Scientist: The target is the protein NrdI: MSAVVYFSSASRNTERFVEHCDFPSCGVNVFRIPLQPNAAPLNVREPYIIIVPTYGGGDARKAVPPQVKRFLNDPANREWIRGVIASGNTNFGEAYAAAGPIISRKCHVPLMYRFELMGTREDVHAVREGVRRFFSDTPTD

The starting minibinder is: MLFELYENDDKITLRTAIFLLWVFNEAAKGGGNPELDKLTKKELKRLIKLAKRVAKNAKDPEDRKVAKEAIKSFEKRLAKGSSSSSSSSS

Backbone model:
């Protein structure tokens, strides 16, 4: 079992990216972290890559969405994370996709990819193929 | 860039290396991925090192094949991007 977990703001940029990747056709489950604070918590109990937008408009202190923090602060969710992919805006320089490095450091998983906003077709194709191979039955560490 | 958080290549698992190679090999075929275009000469050399590790150690022949393709693509890009001579003062 393998999954992509994502969060998407009201803009839906990340949601559109994930929809375009079509991970279910690769046998990869897709879970959305709820936007609403009173929604039932998401629980994921299989290996996953997380895909998140960067918040804060260039302020790294605000970069990780609160909903993502809540999801990853649950140790039962945290133990299954295998990597992070982050979106951002290159206009923010060093703060570009800063949610990625923060999550990578806190969760001890690699920052695997960065893309702008909702990504290009090239980003979609690349991430789809990378995730498909990452979760193939072949590699062992 | 992407590799700034990795202190050395030994901390990158084989599974993660396979992901990166598939992602960047597909981007190289398309001729334009912003992350690929932003790679420094140093980062390209690190990707080549990772690709050689995957070509040697991956169990799946397809992953080894992609790694060998990636080596060729990164070396070609490295040769093309040999513009680091700008330190000349003339």
């Amino acid at each position: 079992m393998s999954a992509v977990v994502y969060f998407s703001s009201a803009s839906r940029n990340t949601e559109r990216f994930v929809e375009h990747c079509d991970f279910p056709s690769c046998g990869v489950n897709v879970f959305r972290i709820p936007l609403q604070p009173n929604a039932a918590p998401l629980n994921v109990r299989e290996p996953y890559i997380i895909i998140v937008p960067t918040y804060g408009g260039g302020d790294a202190r605000k970069a990780v969405p609160p909903q993502v923090k809540r999801f990853l602060n649950d140790p039962a969710n945290r133990e299954w994370i295998r990597g992070v992919i982050a979106s951002g805006n290159t206009n923010f320089g060093e703060a570009y996709a800063a949610a990625g490095p923060i999550i990578s450091r806190k969760c001890h998983v690699p920052l695997m990819y960065r893309f702008e906003l909702m990504g290009t077709r090239e980003d979609v194709h690349a991430v789809r193929e990378g995730v498909r191979r990452f979760f193939s039955d072949t590699p062992t560490d | 860039m992407l590799f700034e958080l990795y202190e050395n290549d030994d901390k990158i698992t084989l599974r993660t290396a396979i992901f990166l190679l598939w992602v960047f090999n597909e981007a190289a075929k398309g001729g334009g991925n912003p992350e690929l275009d932003k790679l420094t000469k140093k980062e390209l050399k690190r990707l080549i090192k990772l690709a050689k590790r995957v070509a040697k150690n991956a169990k799946d022949p397809e992953d080894r094949k992609v790694a060998k393709e990636a080596i060729k693509s990164f070396e070609k890009r490295l040769a093309k991007g040999s513009s680091s001579s700008s330190s000349s003062s003339s």

Colleague: Every structure and binding outcome here is computed rather than measured.

Scientist: The first mutant puts T16V and F19M in the binder's first helix. The starting design has no reliable pose to supply contacts. Does the pair favour or disfavour binding?

Colleague: It disfavours predicted binding, so the start remains our baseline. The mutant cannot be placed reliably either, leaving the reason unclear.

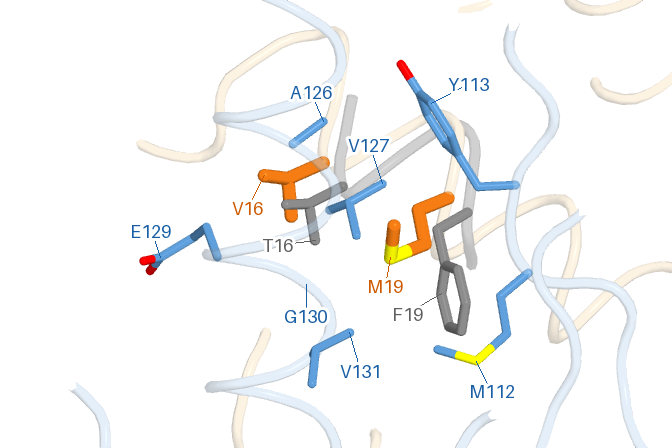
Binder edits T16V and F19M near target M112, Y113 and G130, with old side chains gray, new ones orange and target residues blue. Each close-up shows one of several predicted models, with close polar atoms joined by dashes; the description keeps to bonds found in a majority of the models.

Scientist: How would you rate W22Y in the first helix with N57K in the third, again with no earlier contacts to go on?

Colleague: Beneficial, by prediction, and both enter the baseline. A credible pose appears, with binder Y22 against target R133 and binder K57 grazing target P139. An aromatic ring can lie well along arginine, but neither edit can be credited alone.

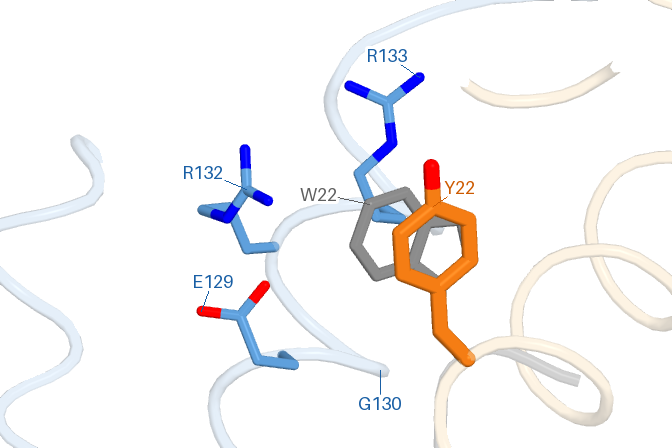
Binder edit W22Y near target E129, R132 and R133.

Scientist: Take Y22W, E26F and R46K. Binder Y22 rests on target R133, first-helix E26 meets target A126 and the like-charged E129, and third-helix R46 has no steady partner. The consequence?

Colleague: Decline, as predicted against the baseline, which stays. The pose becomes uncertain, so contacts cannot identify the cause.

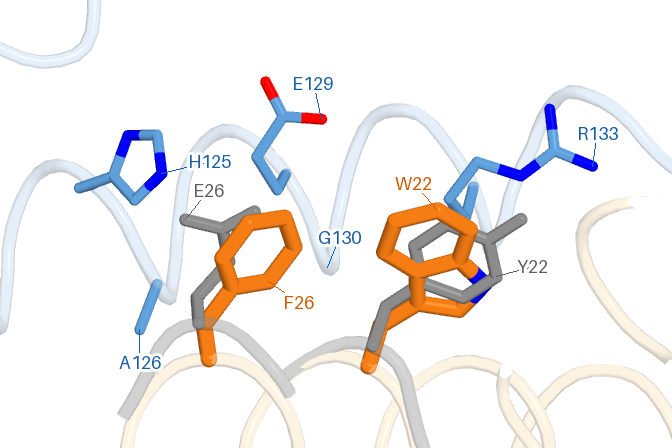
Binder edits E26F and Y22W near target A126, E129 and R133.

Scientist: Does F3L with I18Y gain or lose affinity? Binder F3 sits in a loop without lasting target contact, while first-helix I18 leans on target R133.

Colleague: It loses predicted affinity and is dropped. No dependable pose remains. Tyrosine may be too bulky beside that arginine, though the loop edit could also matter.

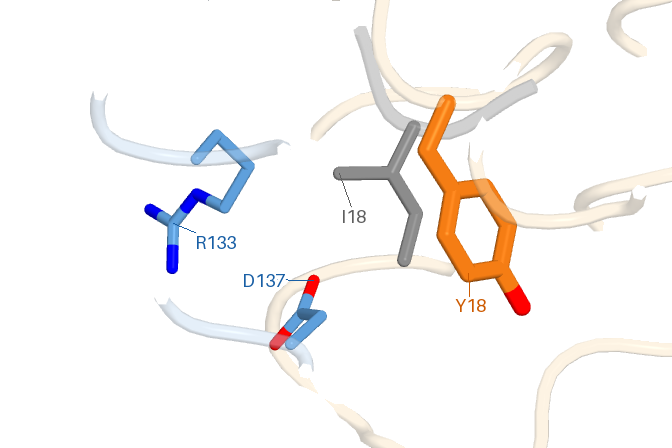
Binder edit I18Y near target R133 and D137.

Scientist: What do F19Y and V23I do to affinity? On the binder's first helix, F19 nestles among target M112, G130, V131 and F134, and V23 touches target Y113 and A126.

Colleague: They lower it in the prediction, so the baseline stands. The binder loses its clear placement. Perhaps this largely nonpolar patch cannot accommodate a hydroxyl needing a hydrogen-bond partner, or lacks room for isoleucine's extra carbon.

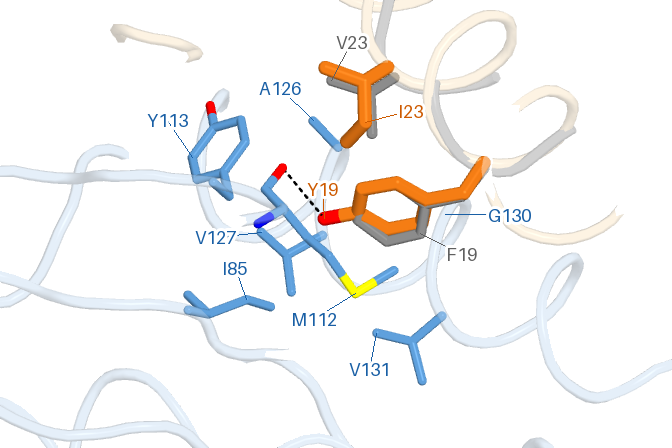
Binder edits F19Y and V23I near target M112, Y113, A126 and V131.

Scientist: Does Y6F with E26F favour binding? The binder's loop residue Y6 lies against target V109 and P110, and its E26 against target A126 and E129.

Colleague: Predicted binding is about the same, so neither is kept. The pose shifts: binder F26 meets target H125 and A126, and binder L5 reaches target P110, L111 and M112. However, binder F6 has no steady contact and binder E4 leaves target L111. Gains and losses may cancel.

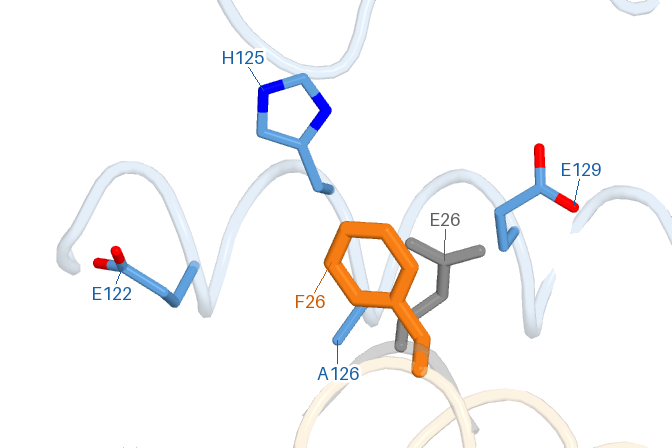
Binder edit E26F near target H125, A126 and E129.

Scientist: Rate F3I with Y22W. Binder F3 has no regular partner, and binder Y22 contacts target R133.

Colleague: Neutral, the prediction suggests, and the baseline holds. Binder W22 still covers target R133, so either ring seems acceptable. Binder L2 picks up target M112 and binder L5 target P110 and L111, while binder E4 and E26 release target L111 and A126, respectively.

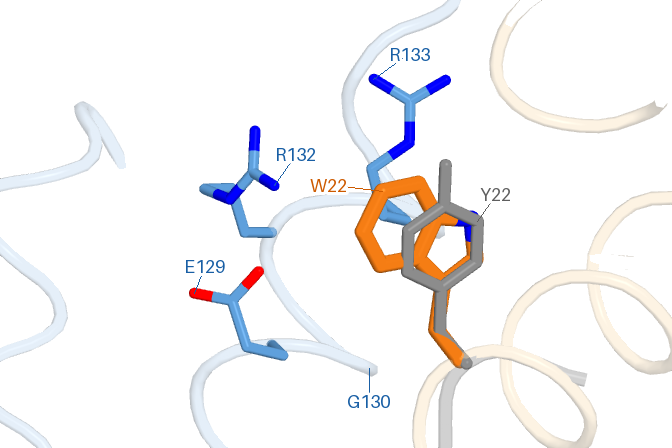
Binder edit Y22W near target E129, R132 and R133.

Scientist: Now L14M, Y22D and K59E. The binder's first-helix L14 touches target P139, its loop residue K59 brushes the same proline, and its Y22 lies on target R133. One word?

Colleague: Decline, and a large predicted one, so all are discarded. There is no trustworthy pose. Aspartate might seem a natural partner for arginine, but it gives up the ring's broad packing surface. That is a possible cause, inseparable here from the other edits.

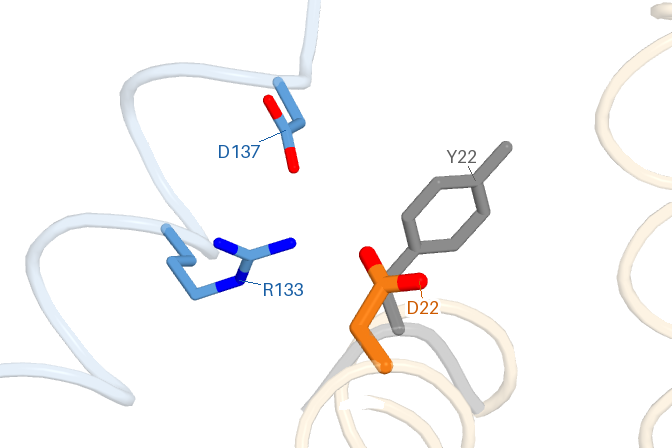
Binder edit Y22D near target R133 and D137.

Scientist: Does T16W with V23L gain or lose affinity? Binder T16 sits against target P110, and binder V23 against target Y113 and A126.

Colleague: It is predicted to lose a great deal, and we keep the baseline. The pose is no longer well defined. Both side chains grow, tryptophan especially, which may push the helix off a closely fitting surface.

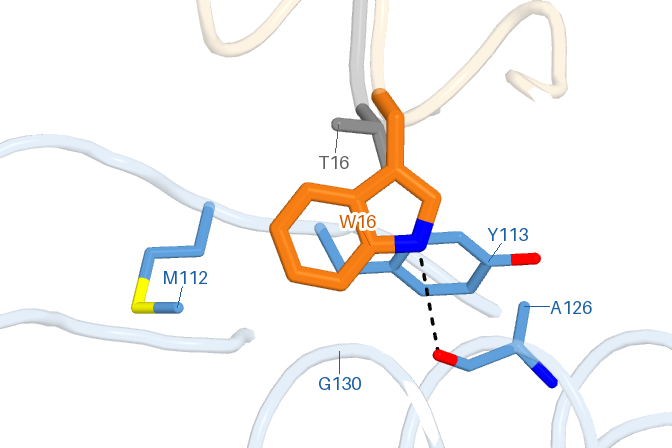
Binder edit T16W near target M112, Y113, A126 and G130, with the old binder overlaid on the new pose.

Scientist: What do the loop edits E4Y and G31Q do? Binder E4 touches target L111 and forms a salt bridge with target R114, while binder G31 has no stable contact.

Colleague: Nothing meaningful; computed affinity holds steady and neither is adopted. Binder Y4 keeps target L111 but loses the bridge. Binder L2 and Y6 gain target R114 and H108, respectively, and binder E7 bridges to target R105, which may compensate.

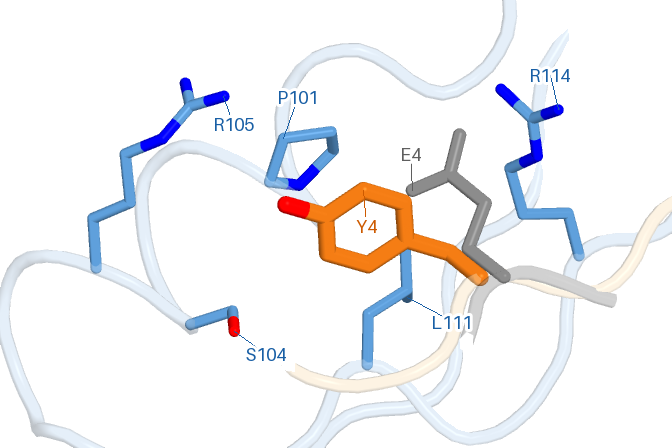
Binder edit E4Y near target R105, L111 and R114.

Scientist: Do Y6H, R15Y and G31S favour or disfavour binding? Binder Y6 contacts target V109 and P110, first-helix R15 lies along target F134, and binder G31 has no consistent partner.

Colleague: They strongly disfavour modelled binding, leaving the baseline unchanged. No convincing pose emerges. Altering two packing residues together may be responsible, but their effects cannot be separated.

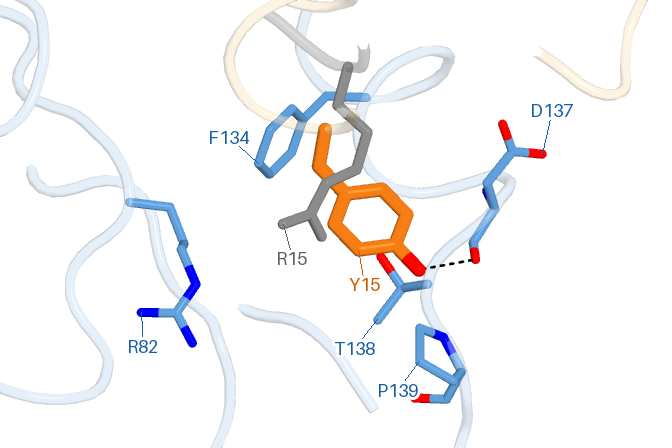
Binder edit R15Y near target F134, T138 and P139.

Scientist: How do you rate A27L in the binder's first helix and E62K in its fourth? Neither original residue steadily touches the target.

Colleague: Beneficial, according to the prediction, and both join the baseline. Binder L27 reaches target E122 and A126, whereas binder K62 finds no lasting partner. Leucine plausibly extends the helix's packing where alanine falls short, though the charge reversal could contribute.

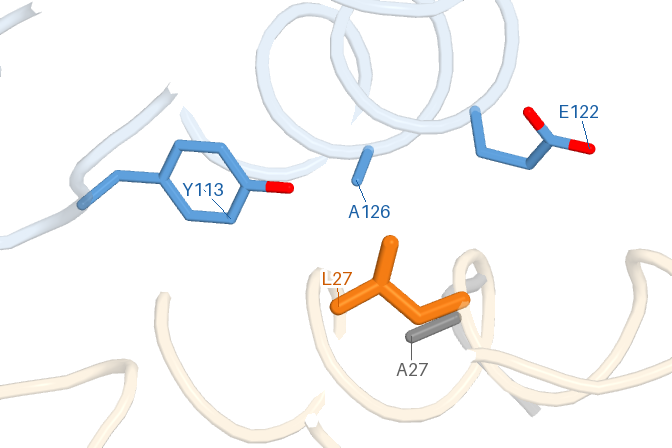
Binder edit A27L near target Y113, E122 and A126.

Scientist: Consider F24Y, D37N and E75K, in the binder's first, second and fourth helices, all at positions without steady target contact. In a word?

Colleague: Improvement, in predicted binding, and this mutant becomes the baseline. The new side chains make no steady target contact either. Elsewhere, binder Y6 gains a hydrogen bond to the backbone of target V109 and packing against target P110, and binder N33 hydrogen-bonds to target E122. The effect seems indirect, perhaps through helix positioning or a more positive overall charge.

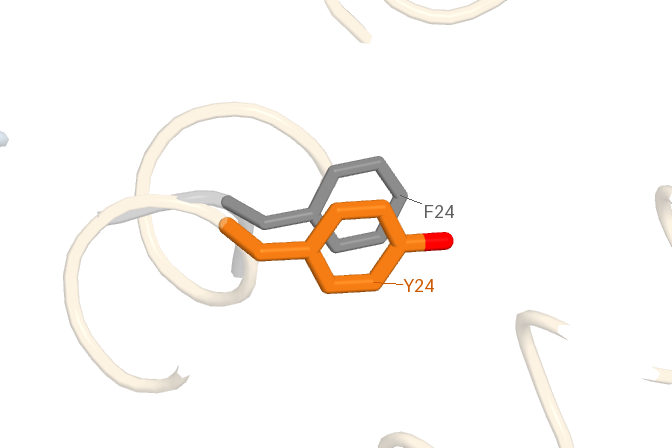
Binder edit F24Y, with no target residue close enough to be drawn.

Scientist: Does E35F with D60S gain or lose affinity? The binder's second-helix E35 has no regular partner, and its loop residue D60 forms a salt bridge with target R133.

Colleague: It loses heavily in the prediction and is set aside. Binder S60 only skims target R133, and the pose moves. Binder F35 meets target R114, binder L5 meets target S104 and R105, and binder E4 trades target L111 for a bridge to target R105. Binder Y6 loses its backbone hydrogen bond, and binder E26 leaves target A126. Losing the aspartate's charge pairing may be costly, or the new phenylalanine may draw the binder out of position.

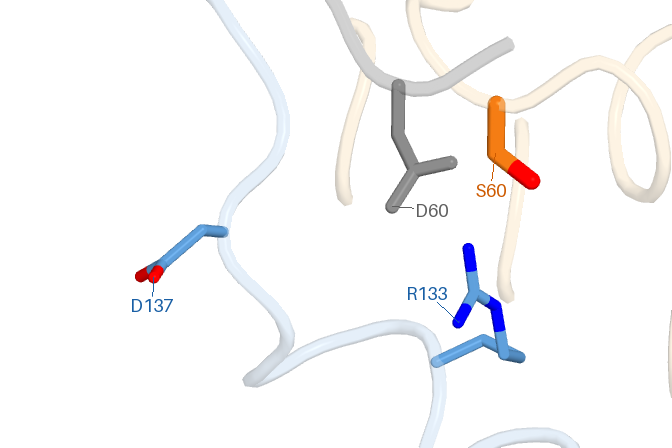
Binder edit D60S near target R133 and D137.

Scientist: What do E26Y and A55L do to affinity? Binder E26 contacts target A126 and the similarly negative E129, while third-helix A55 has no persistent target contact.

Colleague: They lower expected affinity, so the baseline stays. Binder Y26 lies on target E122, H125 and A126. Binder L2 and L5 reach target L111 and P101, respectively, and the backbone of binder R15 hydrogen-bonds to target D141. But binder E4 loses target L111, and binder Y6 its bond to target V109. These losses may outweigh any relief from repulsion, although A55L could also disturb the fold.

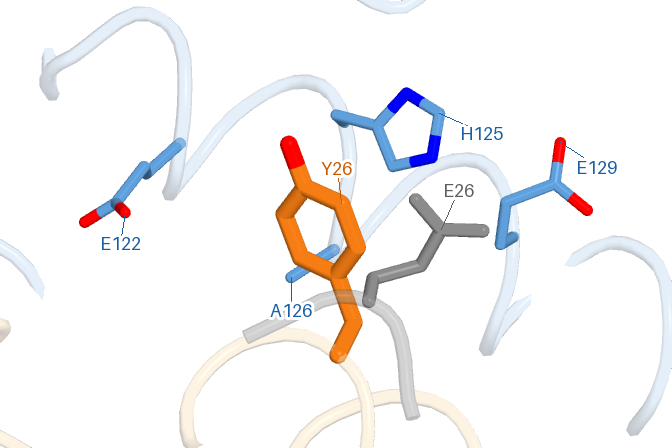
Binder edit E26Y near target E122, H125, A126 and E129.

Scientist: Which design comes out best overall?

Colleague: The one carrying W22Y, F24Y, A27L, D37N, N57K, E62K and E75K. Its predicted binding is far better than the start's, with moderate confidence in the interface. Its sequence is: MLFELYENDDKITLRTAIFLLYVYNELAKGGGNPELNKLTKKELKRLIKLAKRVAKKAKDPKDRKVAKEAIKSFKKRLAKGSSSSSSSSS

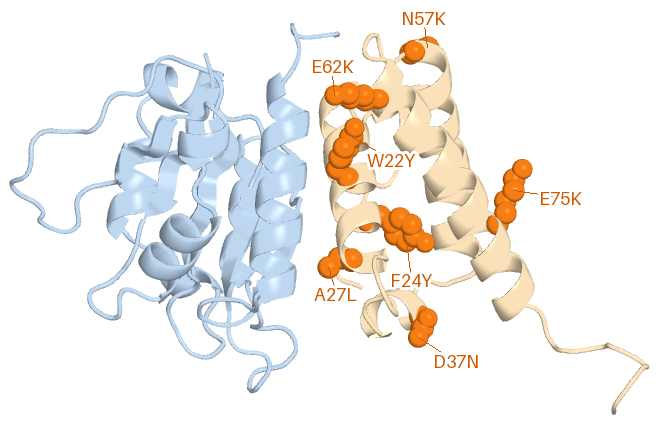
The whole final complex, with the target pale blue, the binder pale orange and side chains that differ from the start as orange spheres.

Scientist: So what does this target want from a binder?

Colleague: The predictions favour a helix with a closely fitted, mostly nonpolar face: binder F19 among target M112, G130, V131 and F134, compact T16 and V23 against target P110 and Y113, and a leucine at binder position 27 reaching target A126. They also favour surrounding target R133 with packing and negative charge, supplied by binder I18, an aromatic ring at 22, and salt bridges from D60 and D63. At the edges, binder Y6 and R15 hydrogen-bond to the target backbone at V109 and F134, and binder N33 to target E122.

The predictions argue against mutants that enlarge binder positions 16, 18 or 23, replace F19, swap the ring at 22 for aspartate, change Y6 and R15 together, or remove the charge at 60. Those edits all come with others, so each warning is an inference. Replacing binder E26 with an aromatic residue brings no predicted gain in any mutant tried, despite its like-charged neighbour, and new contacts offer little when established ones are lost.